Biochemist: How does a nanobody grip a surface that mixes aromatic rings and prolines with charged side chains and exposed backbone?

Structural biologist: It has to cover the nonpolar parts without stranding polar groups away from water. Here the surface belongs to a pyridoxamine 5'-phosphate oxidase N-terminal domain-containing protein from the Terrabacteria group. All the structures and binding outcomes are computed, and none is measured.

Biochemist: The target sequence is: MSKPPLTPKAAEMFARPNYATIACVRPDGQPVSVATWYLFEDGRVLVNMDAERRRLDYLRGDPRVSLTAMDPDDWITHVSVQGRVAEFVVDEELADIDRLAKHYTGKPYPVRDRKRVSAWIEIDTWHGWGSLKQS

The starting nanobody, our first template, is: QVQLVESGGGMVQPGGSLRLSCAASGFISGLRIMSWVRRAPGKGPEWVSYILELFDITDYADSVKGRFTISRDNAKNTLYLQMNSLKPEDTALYYCARSKIGVSIDDIDIWGQGTQVTVSS

Here is the predicted structure of the unmutated complex.
């Protein structure tokens, strides 16, 4: 595991609309993970979720996260990050989920009538694999 | 290899219903964006709907919202389009399509052969 910043090659890959998983912990310490969209911006990671998701409660109780982003065509090529949620922001206008949806689908997010929350993740350490391995 | 084979097209009267199927082979997963695209006589391709099951997302062109429903059966690796309240302007060759990222015509990497839907009295 390396300290930020990511290498230029790893950062370029991580900025693509990769398929990813995010992991967090329940109050009892049980790890949980789920597939997610993310954005990589200014050395931070944005995720967004429905305000009623149990995952939001877990992240508020323990902000530690792990996220692995895999190249959609070559899952051996991936970036894993460990970090913490530094900020929760109510996505009042659905602007953050729209940025994510446009990044992944080219269209705004179709569901407009549910409350959403963004979580901004600061990266503590990272790891690249496949063509992104550090020598 | 990866193939998409559509079926279920035919002739119906206005107001009728059809269910299109798209059998996928070569191990298409719910991680891909799956779409229906149609091509009316003398016109270019028109995006109809997509599904990205991994994130429980579906969307529709305005012209078909409320009438068409896209779905998947994961066990059969099959995509569906339920078409209700059909209109003459729905007459087209309907294609099943796969893309990695995005839903524009240029993002599609696998096309089916198409199935004809004809809506006329």
């Amino acid at each position: 595991m390396s300290k930020p910043p990511l290498t230029p090659k790893a950062a370029e890959m991580f900025a693509r609309p990769n398929y990813a998983t995010i992991a967090c912990v329940r109050p009892d310490g049980q790890p949980v993970s789920v597939a997610t969209w993310y954005l990589f911006e200014d050395g931070r990671v944005l995720v967004n979720m429905d305000a009623e998701r149990r995952r939001l409660d877990y992240l508020r109780g323990d902000p530690r996260v792990s996220l692995t982003a895999m190249d959609p065509d070559d899952w051996i090529t991936h970036v894993s990050v460990q970090g913490r949620v530094a900020e929760f922001v109510v996505d009042e206008e659905l602007a953050d989920i729209d940025r994510l949806a446009k990044h992944y689908t080219g269209k705004p997010y179709p569901v407009r009538d549910r409350k959403r929350v963004s979580a901004w993740i600061e990266i503590d350490t990272w790891h690249g694999w496949g063509s992104l391995k550090q020598s | 290899q990866v193939q998409l084979v559509e079926s279920g097209g035919g002739m119906v009267q206005p107001g009728g219903s059809l269910r299109l199927s798209c059998a996928a082979s070569g191990f298409i997963s719910g991680l891909r964006i799956m779409s229906w695209v149609r091509r009316a006589p003398g016109k270019g391709p028109e995006w109809v709907s997509y599904i990205l099951e991994l994130f429980d997302i579906t969307d529709y062109a305005d012209s078909v919202k409320g009438r068409f429903t896209i779905s998947r059966d994961n066990a059969k690796n099959t995509l569906y389009l339920q078409m209700n309240s059909l209109k003459p302007e729905d007459t087209a060759l309907y294609y099943c399509a796969r893309s990695k990222i995005g839903v524009s015509i240029d993002d599609i990497d696998i096309w089916g052969q198409g199935t004809q839907v004809t809506v006329s009295s």

Numbering runs sequentially along each chain, not by an antibody scheme. Each mutant is compared with the template, the best design so far. What do the nanobody replacements L54F, I57M, D59M and V103Y do?

Structural biologist: In CDR2, Leu54 touches target Ala35, Ile57 meets target Trp37, Tyr109 and Pro110, and Asp59 shares that proline. CDR3's Val103 has a backbone hydrogen bond with target Thr105 and leans on target Lys107. The mutant is expected to be a far weaker binder. It has no reliable pose; the added rings may crowd the interface.

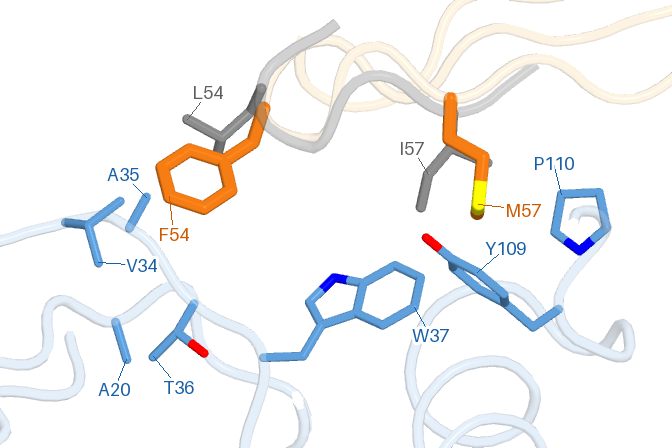
I57M and L54F overlaid on the template's pose, with old side chains gray, new ones orange, and target residues, including Ala35, Trp37 and Pro110, blue. These views use one predicted model apiece and draw its polar contacts as dashes; a bond that most other predictions lack is treated as absent in the text.

Biochemist: What about L31M, L54V, F55V and K100Y?

Structural biologist: CDR1's Leu31 rests on target Tyr19, while Leu54 and Phe55 together cover target Ala35 through Trp37. Lys100 hydrogen-bonds to target Tyr19 and forms a salt bridge with target Asp73. A much weaker binder is predicted, with its placement uncertain. Reduced nonpolar coverage and the lost charge could both contribute.

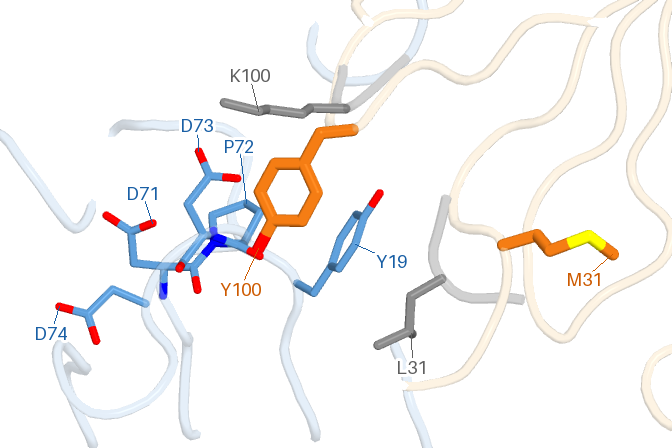
K100Y and L31M on the template's pose, near target Tyr19 and Asp73.

Biochemist: And R32N with G102E?

Structural biologist: Arg32 grazes target Tyr19 and Pro72, and Gly102 bonds backbone to backbone with target Tyr104. This pair is also expected to bind far more weakly. No dependable pose emerges, but glutamate may fit poorly where the backbones approach.

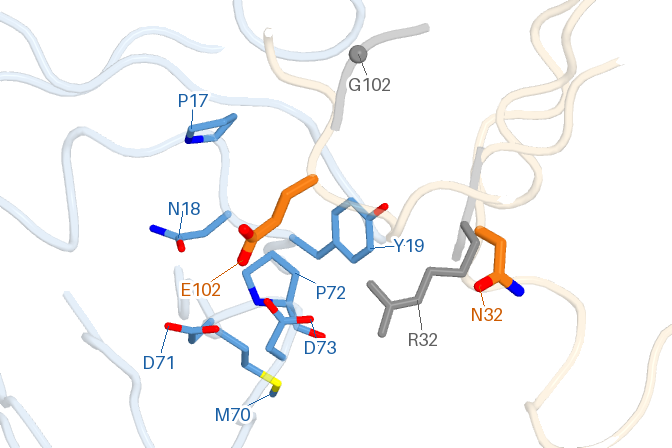
G102E and R32N on the template's pose, near target Pro17, Tyr19 and Pro72.

Biochemist: How about L31F, R32Y, I101T and G102A?

Structural biologist: Leu31 and Arg32 lie by target Tyr19, Ile101 sits against target Pro17 and Tyr104, and Gly102 bonds to the latter. The prediction is a weaker binder. Its contacts are unresolved, though a more polar 101 or a methyl at 102 might disturb CDR3.

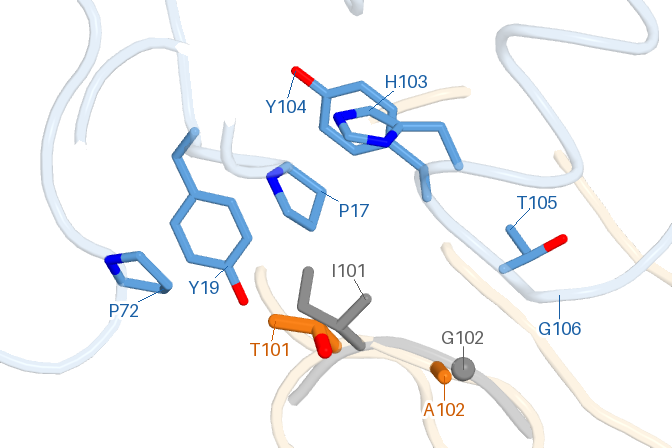
I101T and G102A beside target Pro17 and Tyr104.

Biochemist: What does I101V do alone?

Structural biologist: Ile101 lies against target Pro17 and Tyr104, and with valine, predicted binding is about the same. Both contacts survive, suggesting that the extra carbon is dispensable. The template keeps isoleucine.

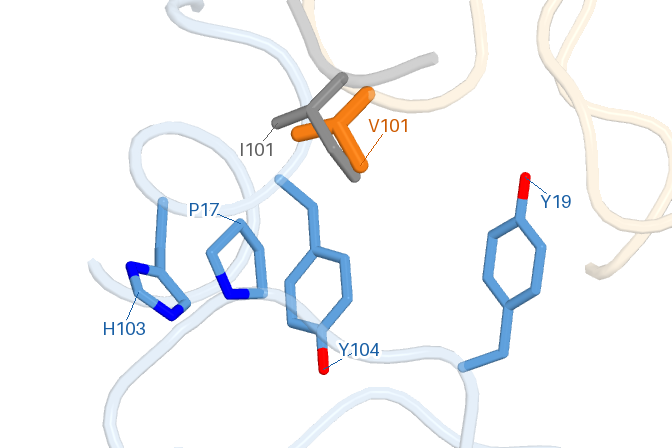
I101V beside target Pro17 and Tyr104.

Biochemist: And L31W with V103P?

Structural biologist: Leu31 contacts target Tyr19, and Val103 pairs with the backbone of target Thr105. We expect a far weaker binder. There is no trustworthy pose, but proline lacks an amide hydrogen and restricts the backbone, which could spoil that pairing.

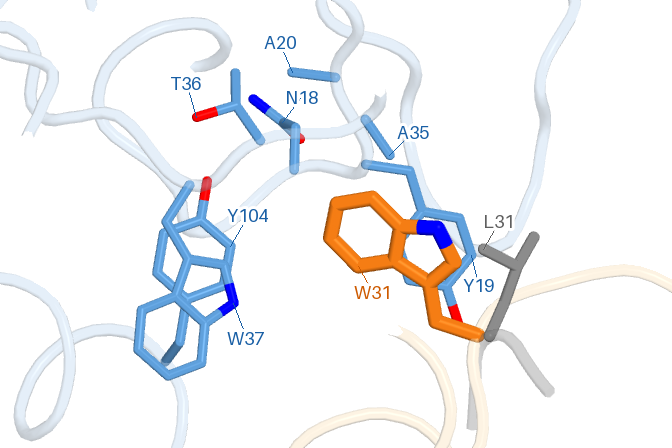
L31W near target Tyr19, Ala20 and Ala35.

Biochemist: What happens with L52G and I57M?

Structural biologist: Leu52 and Ile57 both press on target Trp37, with Ile57 also reaching target Tyr109 and Pro110. Modelled binding is much weaker, and the arrangement is uncertain. Removing one side chain and making the other more flexible plausibly leaves the indole poorly covered.

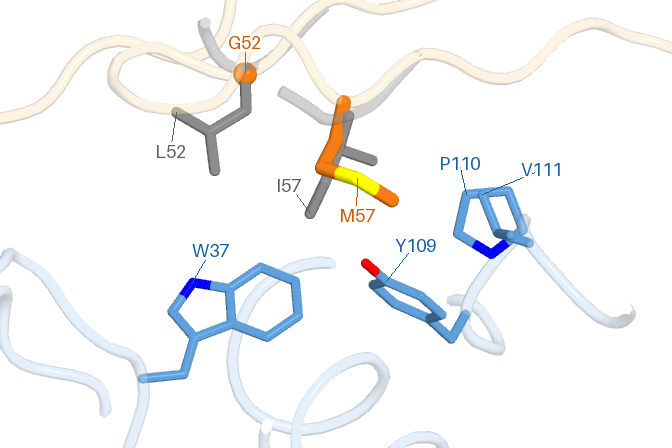
I57M and L52G on the template's pose, by target Trp37, Tyr109 and Pro110.

Biochemist: What about I101W?

Structural biologist: Replacing the isoleucine that touches target Pro17 and Tyr104 is expected to give a weaker binder. The new contacts cannot be assigned. Since valine is tolerated, tryptophan is probably too bulky.

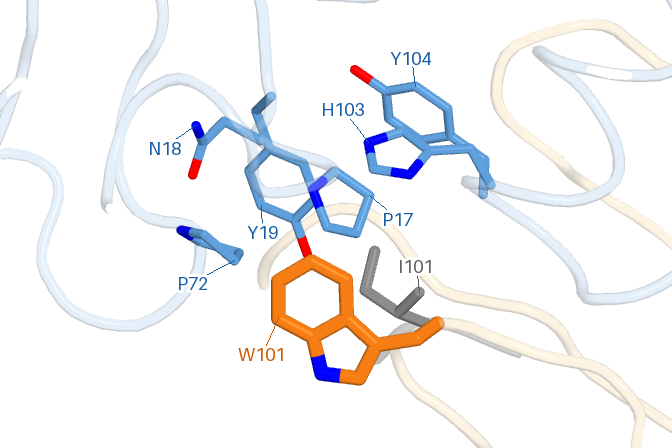
I101W near target Pro17, Pro72 and Tyr104.

Biochemist: And L52Y with I57L?

Structural biologist: Both old residues meet target Trp37, and Ile57 extends to target Tyr109 and Pro110. This mutant is expected to be a stronger binder and becomes the template. Tyr52 hydrogen-bonds to target Trp37 and lies against it and target Thr105. Leu57 keeps all three partners, while Lys100 loses its packing against target Asp73. A better fit around the indole could come from either replacement.

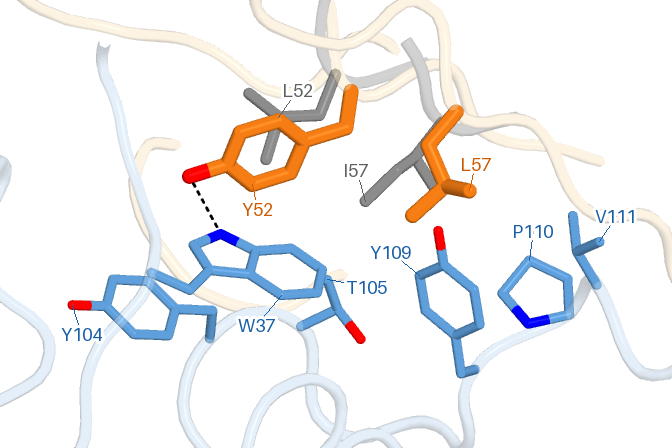
I57L and L52Y around target Trp37, Thr105 and Tyr109.

Biochemist: What does L31W do on this template?

Structural biologist: Here Leu31 rests on target Tyr19 and makes a backbone hydrogen bond to it. Expected binding is essentially unchanged, so leucine stays. Trp31 keeps those interactions and adds target Ala20 and Ala35, without evident benefit. That tolerance suggests proline was the problem in the earlier pairing with V103P, although the template differs.

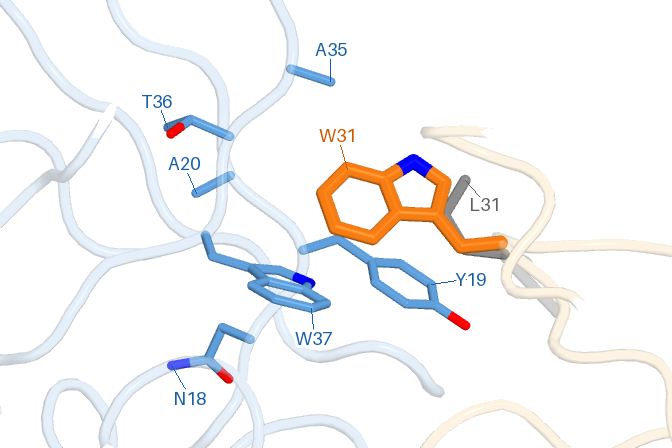
L31W beside target Tyr19, Ala20 and Ala35.

Biochemist: And F55L?

Structural biologist: Phe55 now lies over target Thr36 and Trp37. This single replacement gives a far weaker binder in the predictions, with no settled pose. Leucine is also hydrophobic, so the ring's size or flatness probably matters.

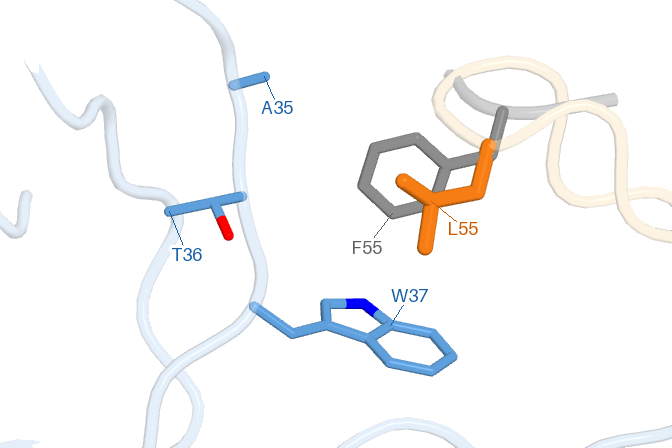
F55L near target Ala35, Thr36 and Trp37.

Biochemist: How do G30S, L31F, Y52L and L54I fare?

Structural biologist: Gly30 brushes target Tyr19 and Leu31 bonds to it, Tyr52 bonds to target Trp37, and Leu54 touches target Ala35. A far stronger binder is expected, and all four enter the template. Ser30 makes no lasting contact. Phe31 spans target Tyr19 and Ala35, Leu52 stays on target Trp37, and Ile54 on target Ala35. The hydrogen bonds from 31 and 52 disappear, but Arg32 and Lys100 gain bonds to target Tyr19, and Tyr50 regains target Thr105. Better overall packing may explain it, though no replacement can be credited alone.

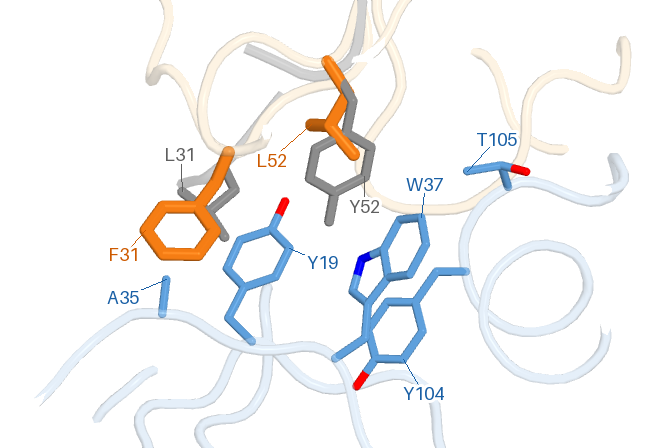
Y52L and L31F with target Tyr19, Ala35 and Trp37.

Biochemist: What about F31W and L52M?

Structural biologist: Phe31 bridges target Tyr19 and Ala35, and Leu52 meets target Trp37. The mutant comes out as a weaker predicted binder. Met52 keeps its partner, but Trp31 only skims target Tyr19. Tryptophan may fit this template less well than phenylalanine, though methionine could share the blame.

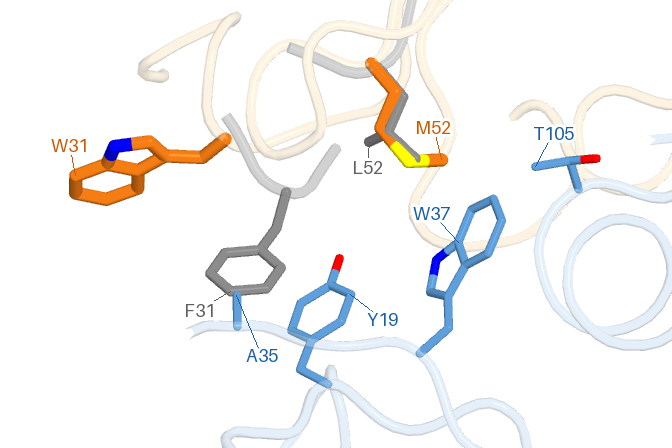
F31W and L52M with target Tyr19, Ala35 and Trp37.

Biochemist: And I33Q with G102T?

Structural biologist: Ile33 lightly contacts target Tyr104 and Thr105, and Gly102 bonds to that tyrosine's backbone. Binding is expected to be much weaker. Gln33 just grazes target Tyr19, and Thr102 touches target Tyr104 without the hydrogen bond. Val103 gains packing on target Thr105, but Ile101 loses target Tyr104, and Lys100 stops packing against target Pro72 and Asp73. Threonine may be pushing CDR3 out of place, although glutamine's share is unknown.

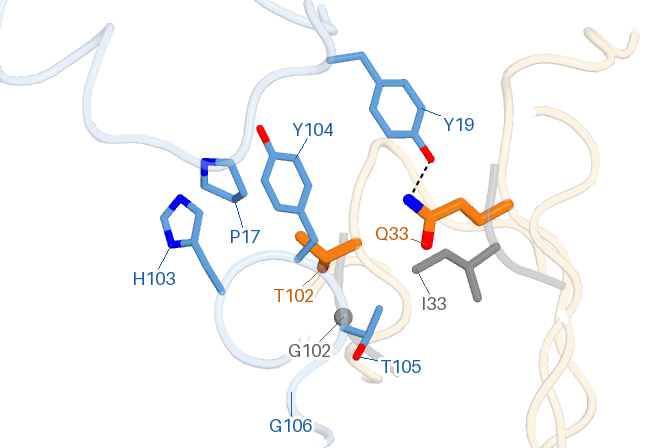
G102T and I33Q near target Tyr19, Tyr104 and Thr105.

Biochemist: What does R32D do?

Structural biologist: Arg32 hydrogen-bonds to target Tyr19 in this template. Reversing its charge is expected to make a stronger binder, which becomes the template. Asp32 hardly touches that tyrosine, while Lys100 gains a hydrogen bond to the backbone of target Pro72 and loses packing against target Asp73. The benefit may be indirect, perhaps from removing a positive charge that repels Lys100.

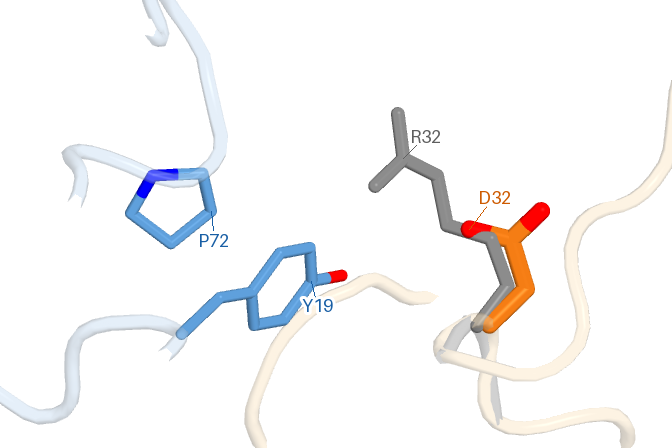
R32D beside target Tyr19 and Pro72.

Biochemist: And Y50F with V103S?

Structural biologist: Tyr50 lies against target Thr105 and Lys107; Val103 bonds to the first and touches the second. The expectation is a far weaker binder, with no clear pose. Losing the tyrosine hydroxyl, valine's branched shape or both might be responsible.

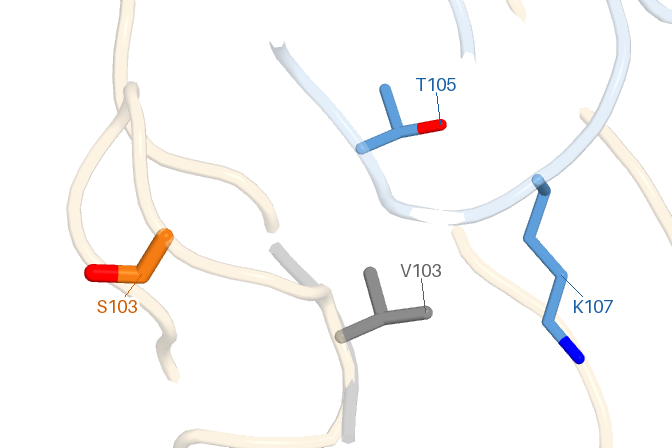
V103S on the template's pose, by target Thr105 and Lys107.

Biochemist: What about L57I with V103T?

Structural biologist: Leu57 contacts target Trp37, Tyr109 and Pro110, and Val103 engages target Thr105 and Lys107. A comparable binder is predicted, so the template stands. Ile57 keeps the same partners. Thr103 retains the backbone pairing and adds a hydrogen bond to the backbone of target Thr105, perhaps offsetting its lost contact with target Lys107.

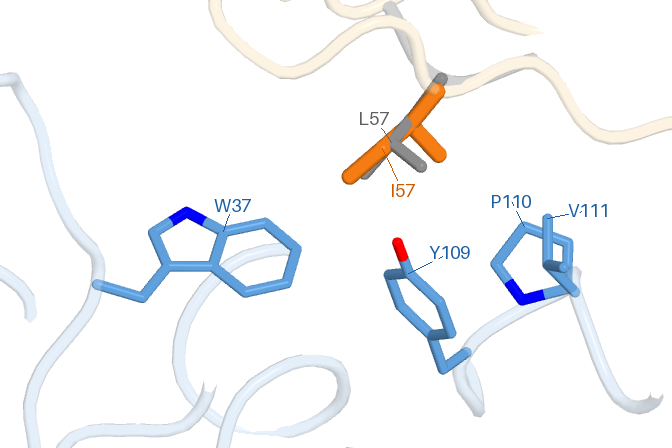
L57I against target Trp37, Tyr109 and Pro110.

Biochemist: Which design ranks highest overall?

Structural biologist: The template carrying G30S, L31F, R32D, L54I and I57L. It is expected to be a far stronger binder than the start, and its interface is modelled with confidence. Its sequence is: QVQLVESGGGMVQPGGSLRLSCAASGFISSFDIMSWVRRAPGKGPEWVSYILEIFDLTDYADSVKGRFTISRDNAKNTLYLQMNSLKPEDTALYYCARSKIGVSIDDIDIWGQGTQVTVSS

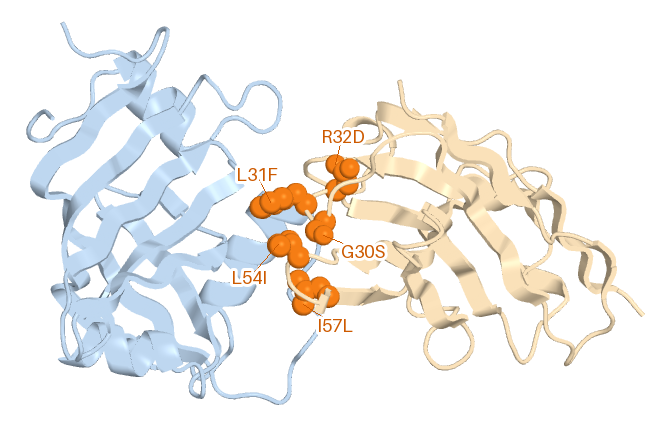
The whole final complex, with the target pale blue, the nanobody pale orange and side chains that differ from the start as orange spheres.

Biochemist: So what does this target want from a binder?

Structural biologist: The predictions favor nonpolar cover from CDR1 and CDR2: Phe31 across target Tyr19 and Ala35, Ile54 on that alanine, and Leu52, an aromatic Phe55 and leucine or isoleucine at 57 around target Trp37. The nanobody's Trp47, Tyr50 and Asp59 line the target loop from Thr105 to Pro110.

In CDR3, they favor Lys100 reaching target Pro72 and Asp73, isoleucine or valine at 101, and backbone pairing with target Tyr104 and Thr105 through Gly102 and valine or threonine at 103. Aspartate is preferred to arginine at nanobody position 32.

The clearest things to avoid in the binder are losing the ring at 55 and placing tryptophan at 101. A side chain at 102, proline at 103 and glycine at 52 also look unfavorable, although each appears only alongside other replacements.